The target was DNA-directed RNA polymerases II, IV and V subunit 8B, from Fabaceae.

Target sequence: MSEFLFDDIFKVEEVDPDGKKYDKVSRIVAKSEKCDMYMLLDLHTELYPLNKNERFLMVLSPSLVLNTKDGKVSIQEKFEYIMHGRLYNITQEGSEDENEVEVYASFGGLQMMLRGNSSHCLKFVMDQNMFLLLRKIES

Starting minibinder sequence: MSKKKKKYLFIFDEDGSVQVINVRTLSPAQIKKILKDENAYVLDPDSDFSGLTEKQFEIVKEVLGI

Co-folded model of the target and the binder:
């Protein structure tokens, strides 16, 4: 079992779908490639630009240190943008046949919503403090 | 080990949450602007941490690996 709460590669579908409210922050809409998750994510795009069709790895993890056979390994060096925050809501959506979940986290004033099949969300825990880590994937 | 310190730009908000950007992705002009406009710091393992709250320092320690 992975020590990450979640990880996948996302592709940006839209930037600021409701219009830009702040100069330094954008809301992106992205879809994950393995788990087919839908995400809304606020981030500091003045410092870390993301454009439509760009791909990025996203990791959600309670810690930056992984335990391996060879000892502890830190992962932050492999990423470009990191936020620390808290998961504050998990809701079940849909009918009995559609086990869809929405997961909400806040990184200060910056929000994440992650929506998709509950089978990909099993490690999420209410009130979990966590890191969100991003790295661009070259196409 | 001590040749090239890993530096990160930390931006703290009011609730204790933090945004961290690896400095290698930023220009000096971007860094200077953020340090002026935000509650932000460029930190490495040798920095002075005395101005940080306990919560902030715990996050900084984990990111810097100290």

All structures here were predicted, and every binding outcome was computed from their interfaces rather than measured.

## Mutant 1: position 59

Changing isoleucine 59 to valine, in the binder's second helix, left the ranking about the same. Isoleucine had rested against target His84, and valine kept that contact while also touching target Phe131. Either branched hydrophobic side chain seemed adequate, and the starting sequence remained the working design.

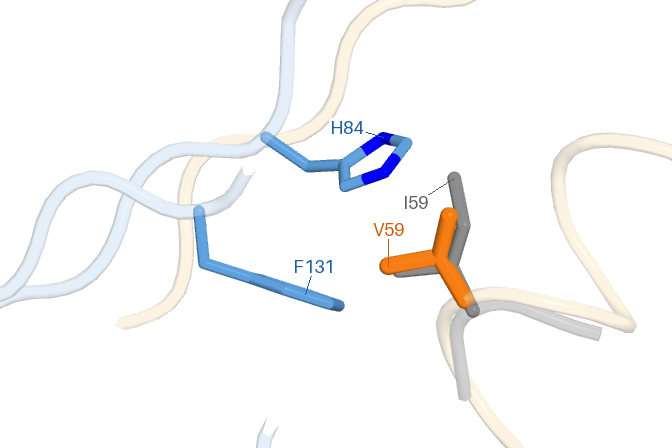
Isoleucine 59 to valine, with the old side chain in gray, the new one in orange, and target His84 and Phe131 in blue. The close-ups each come from a single predicted structure, whose polar contacts are dashed; a bond that most other predictions lack is treated as absent in the text.

## Mutant 2: position 22

The substitution of asparagine 22 to proline, in the binder's second strand, ranked far better. Asparagine had shared a backbone hydrogen bond with target Glu80. Proline, which has no amide hydrogen to donate, packed against Glu80 instead, and binder Thr25 lost its contact with that residue. These contacts did not explain so large a gain, though the rigid ring may have held the strand in a suitable shape. The mutant became the working design.

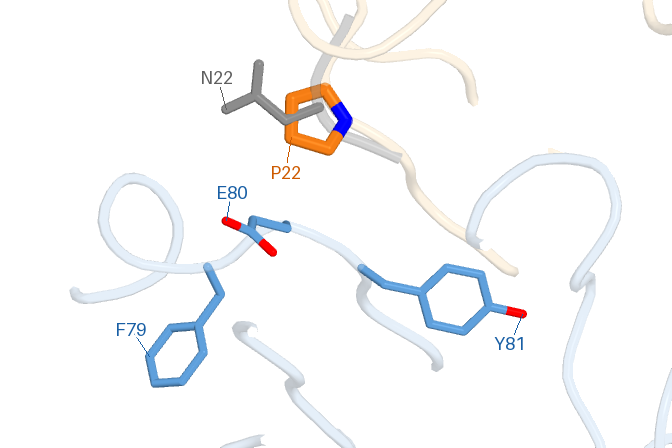
Asparagine 22 to proline, beside target Phe79, Glu80 and Tyr81.

## Mutant 3: positions 19 and 20

Together, glutamine 19 to histidine and valine 20 to tyrosine were computed to be strongly unfavorable. Within the second strand, position 19 kept target Met83 and Leu110 but exchanged His44 for Tyr81. Position 20 retained its backbone hydrogen bond and packing with target Ile82 and added Phe131. The rings may have crowded the paired binder and target strands, but their separate effects were unknown. Neither was kept.

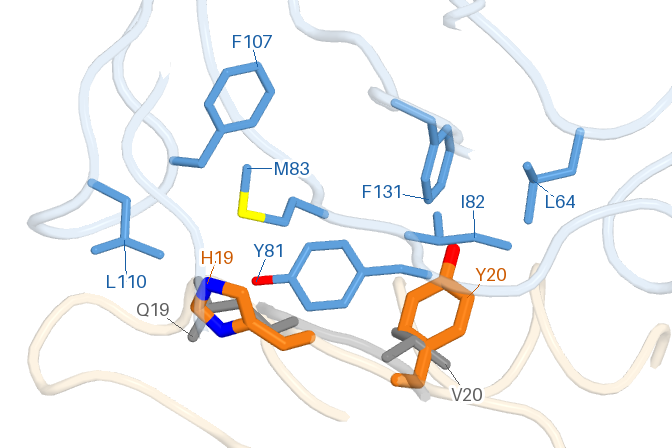
Glutamine 19 to histidine and valine 20 to tyrosine, among target residues including Tyr81, Ile82, Met83, Leu110 and Phe131.

## Mutant 4: position 18

Trimming valine 18 to alanine made the design more likely to bind, by the model. Both residues in this second-strand position formed the same backbone hydrogen bond with target His84, so the contacts offered no explanation. A small side chain may simply have let the strands settle together more easily. Ala18 was carried forward.

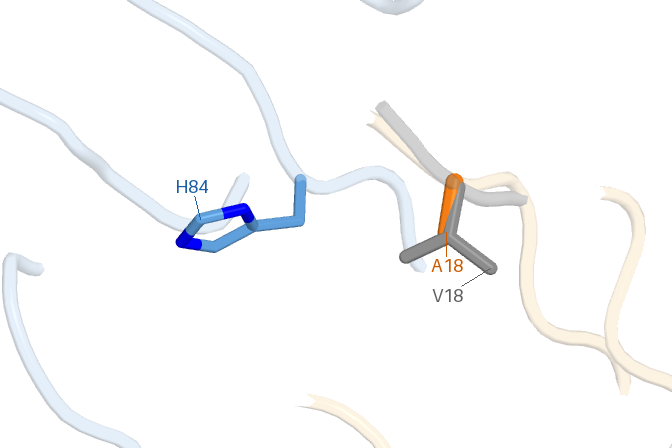
Valine 18 to alanine, next to target His84.

## Mutant 5: positions 21 and 33

A mutant combining isoleucine 21 to asparagine, in the second strand, with lysine 33 to tyrosine, in the first helix, ranked worse. Asparagine still met target Leu47 and Tyr81, but placed a polar amide against largely nonpolar partners. Tyrosine replaced a salt bridge to target Glu46 with packing against Lys24 and Glu46, and binder Gln19 lost a hydrogen bond to the backbone of target Phe107. Either substitution could have been responsible, and both were dropped.

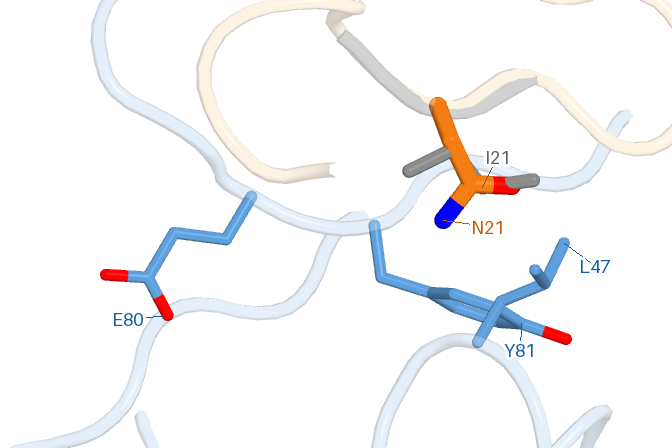
Isoleucine 21 to asparagine, with target Leu47, Glu80 and Tyr81.

## Mutant 6: position 59

Changing isoleucine 59 to threonine was predicted to destabilize the complex. The helix residue stayed against target His84 and even gained a hydrogen bond to it. Since the similarly sized valine had been tolerated earlier, polarity was the likelier problem: a new hydrogen bond does not always repay the cost of removing a hydroxyl from water. The working design kept Ile59.

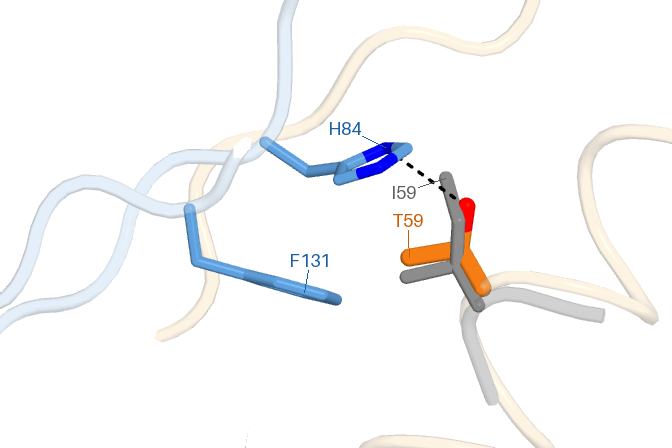
Isoleucine 59 to threonine, near target His84 and Phe131.

## Mutant 7: position 19

The substitution of glutamine 19 to tryptophan ranked far worse. Glutamine had lain against target His44, Met83 and Leu110 and hydrogen-bonded to the backbone of Phe107. Tryptophan kept the packing and reached target Gly108, but lost the hydrogen bond. Binder Asp13 and Ser17 also stopped packing against target Gly108 and Phe107, respectively, which suggested that the bulky indole displaced its neighbors. It was discarded.

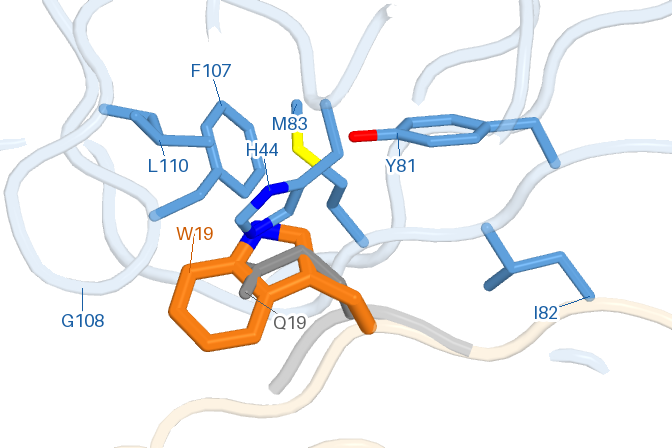
Glutamine 19 to tryptophan, among target residues including His44, Met83, Phe107, Gly108 and Leu110.

## Mutant 8: position 19

At the same strand position, glutamine 19 to phenylalanine was expected to hurt binding. The ring kept target His44 but traded Met83 and Leu110 for Leu47 and Tyr81, and could not hydrogen-bond to Phe107. Binder Gln30 also lost a hydrogen bond to the backbone of target Glu46. Aromatic side chains appeared to fit this site poorly, and the working design was unchanged.

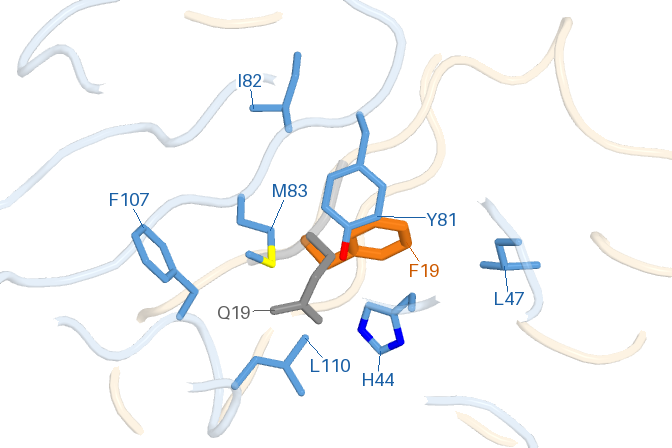
Glutamine 19 to phenylalanine, with target residues including His44, Leu47, Tyr81 and Met83.

## Mutant 9: positions 19 and 20

Pairing glutamine 19 to threonine with valine 20 to isoleucine was computed to be favorable. Threonine sat against target His44, Tyr81 and Met83, giving up Leu110 and the hydrogen bond to Phe107. Isoleucine preserved valine's backbone bond and packing with target Ile82, while binder Asp13 gained a hydrogen bond to the backbone of target Gly109. Both new residues are beta-branched, a shape that suits strands, but neither could be credited alone. Both entered the working design.

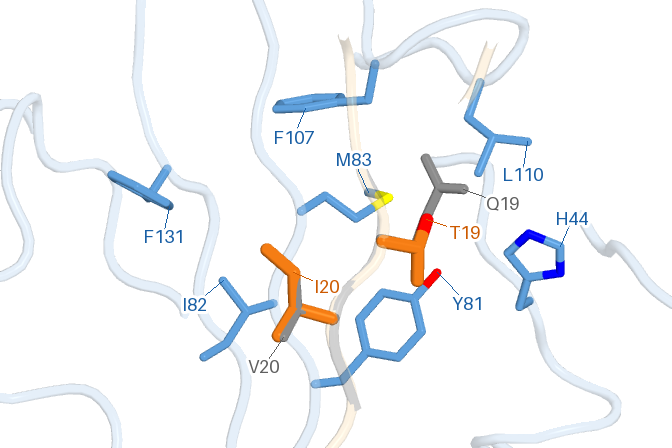
Glutamine 19 to threonine and valine 20 to isoleucine, with target residues including His44, Tyr81, Ile82 and Met83.

## Mutant 10: positions 26 and 63

With leucine 26 to phenylalanine in a loop and valine 63 to leucine in the second helix, the binder was less likely to bind, by the model. Position 26 still touched target Leu47. Leu63 kept its contact with target Leu64 and its backbone hydrogen bond to Gln76, and added packing against Gln76 and Phe131. Binder Lys6 gained a salt bridge to target Glu77, while binder Lys33 lost its bridge to target Glu46. Despite the added contacts, the pair was not retained.

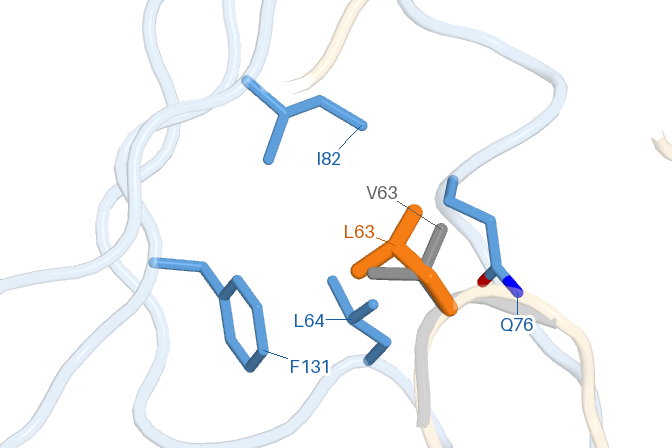
Valine 63 to leucine, beside target Leu64, Gln76, Ile82 and Phe131.

## Mutant 11: position 26

On its own, leucine 26 to phenylalanine ranked worse than the working design. The loop residue again stayed against target Leu47, and the salt bridge between binder Lys33 and target Glu46 again disappeared. The larger ring was thus enough to cause that loss, perhaps by shifting the first helix. Leu26 stayed, and the separate effect of leucine at binder position 63 remained unknown.

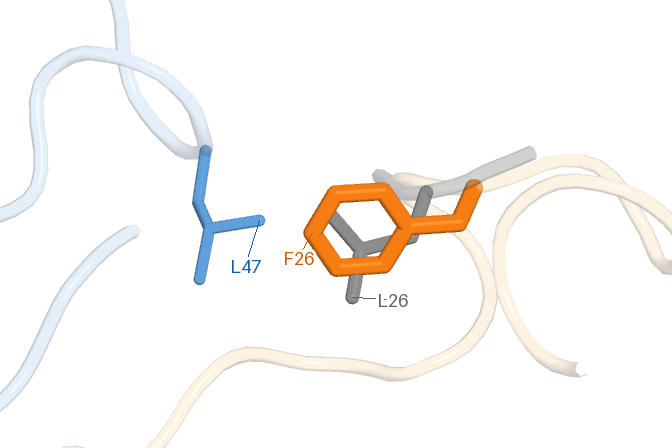
Leucine 26 to phenylalanine, next to target Leu47.

## Mutant 12: positions 18 and 24

Combining alanine 18 to leucine with arginine 24 to valine was predicted to destabilize the complex greatly. Leucine preserved the strand's backbone bond to target His84. In the following loop, arginine had hydrogen-bonded to the backbones of target Glu77 and Phe79, whereas valine found no lasting partner. Losing those bonds was a plausible cause, as was adding bulk where alanine had outranked valine. Both substitutions were set aside.

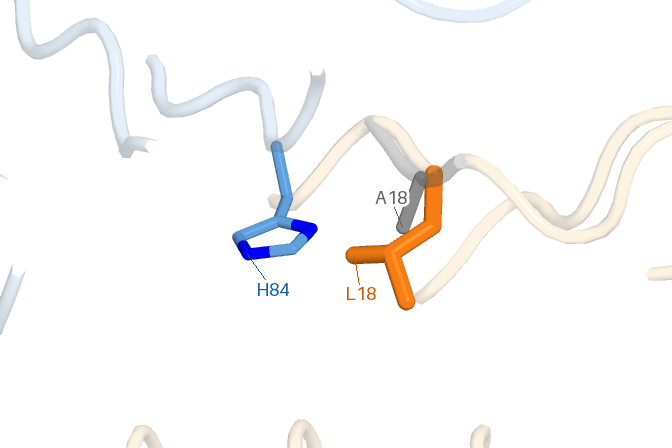
Alanine 18 to leucine, beside target His84.

## Mutant 13: position 17

Changing serine 17 to aspartate, in the second strand, was computed to be roughly neutral. Serine had touched target Phe107 and hydrogen-bonded to the backbone of Gly108. Aspartate instead bonded to target His84 and lay against His84 and Gly85, while binder Asp13 lost its bond to target Gly109. The gains and losses apparently balanced, and Ser17 was retained.

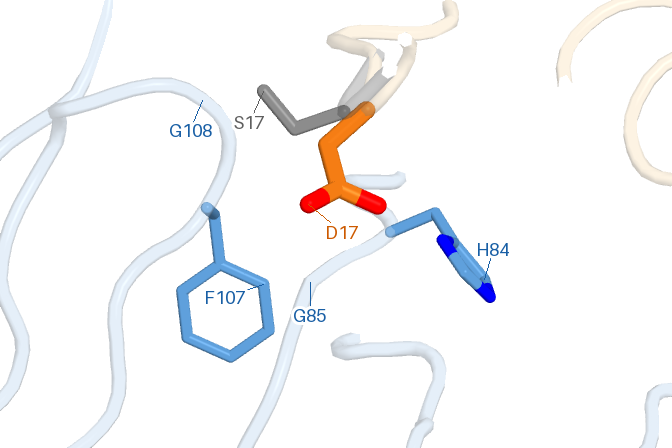
Serine 17 to aspartate, with target His84, Gly85, Phe107 and Gly108.

## Mutant 14: position 20

The substitution of isoleucine 20 to lysine made the design far less likely to bind, by the model. The backbone hydrogen bond and packing with target Ile82 both survived, so the contacts alone did not account for the drop. Lysine probably brought a charge into a nonpolar spot, and it lacked the beta branching of valine and isoleucine. The working design kept Ile20.

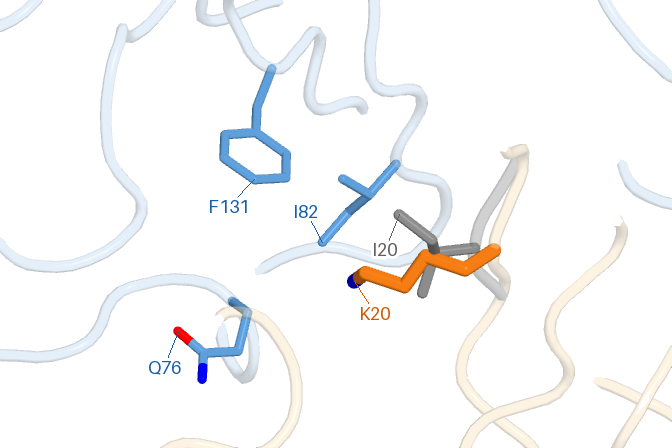
Isoleucine 20 to lysine, near target Gln76, Ile82 and Phe131.

## Mutant 15: position 37

In the first helix, aspartate 37 to glutamine was expected neither to help nor to hurt. Aspartate had formed a salt bridge with target Lys24, which the neutral glutamine only grazed. The bridge seemed dispensable, possibly because binder Glu38 paired with the same lysine. The substitution was not adopted.

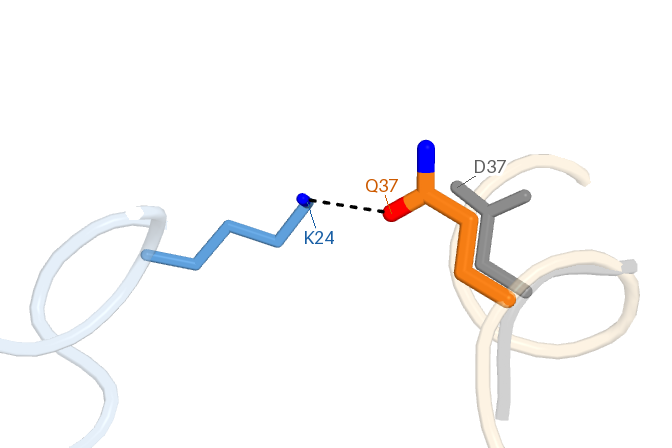
Aspartate 37 to glutamine, beside target Lys24.

## Mutant 16: position 37

Changing aspartate 37 to histidine ranked about level with the working design. The salt bridge to target Lys24 vanished, and histidine made no persistent contact in its place. This supported the inference that the position contributed little to predicted binding. Asp37 remained.

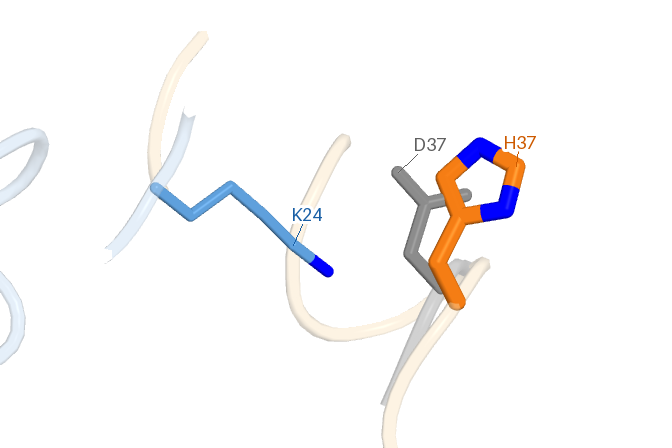
Aspartate 37 to histidine, shown with target Lys24.

## Mutant 17: positions 6 and 38

The combination of lysine 6 to glutamate, in a loop, and glutamate 38 to tyrosine, in the first helix, made little difference to the ranking. Lysine had leaned against target Glu77, which the like-charged glutamate scarcely reached. Tyrosine replaced a salt bridge to target Lys24 with packing against Lys24 and His44. Either both effects were small or they cancelled, and neither substitution was carried forward.

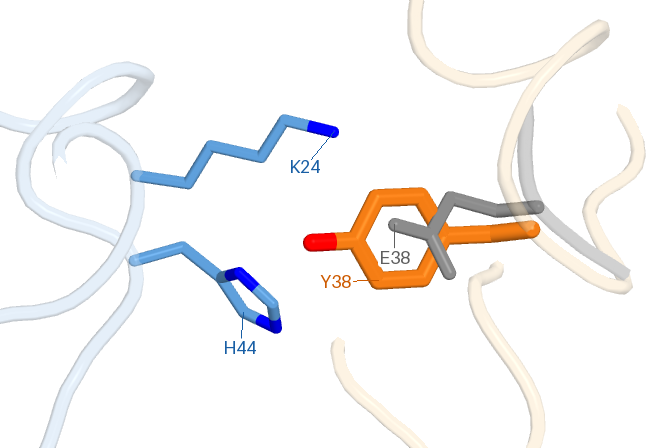
Glutamate 38 to tyrosine, near target Lys24 and His44.

## The final design and what the predictions favored

The best design overall was mutant 9, which ranked far better than the start and had a confidently predicted interface. It carried valine 18 to alanine, glutamine 19 to threonine, valine 20 to isoleucine and asparagine 22 to proline, all in the second strand.

Final sequence: MSKKKKKYLFIFDEDGSATIIPVRTLSPAQIKKILKDENAYVLDPDSDFSGLTEKQFEIVKEVLGI

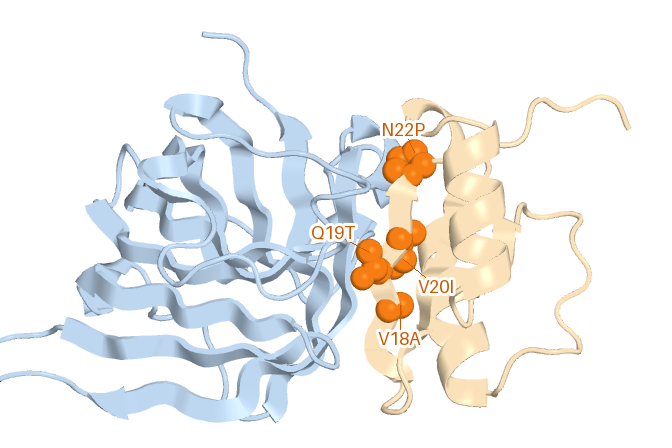
The whole final complex, with the target in pale blue, the binder in pale orange and the side chains that differ from the start as orange spheres.

The predictions favored a binder strand paired with the target's own, through backbone hydrogen bonds from binder positions 18 and 20 to target His84 and Ile82. Along that strand, they preferred a small alanine at 18 and, as a pair, a compact threonine at 19 and a branched, hydrophobic isoleucine at 20. Proline at 22, against target Glu80, gave the largest predicted gain.

Around the strand, the favored design placed its aliphatic Ile21, Leu26 and Ile34 against target Leu47, and a nonpolar residue at 59 against target His84. Binder Glu62 and Val63 met target Leu64. Binder Arg24 bonded to the target backbone and binder Lys33 paired with target Glu46. Mutants that lost these polar links ranked worse, though neither residue was substituted alone. Binder positions 17 and 37 were more forgiving, as were 6 and 38 when changed together.

The predictions argued against aromatic rings at binder position 19, lysine at 20, phenylalanine at 26 and threonine at 59. Leucine at 18, tyrosine at 20 and asparagine at 21 were suspect, but appeared only in double mutants. Overall, compact side chains suited to the paired strands fared better in the model than larger ones that reached additional target residues.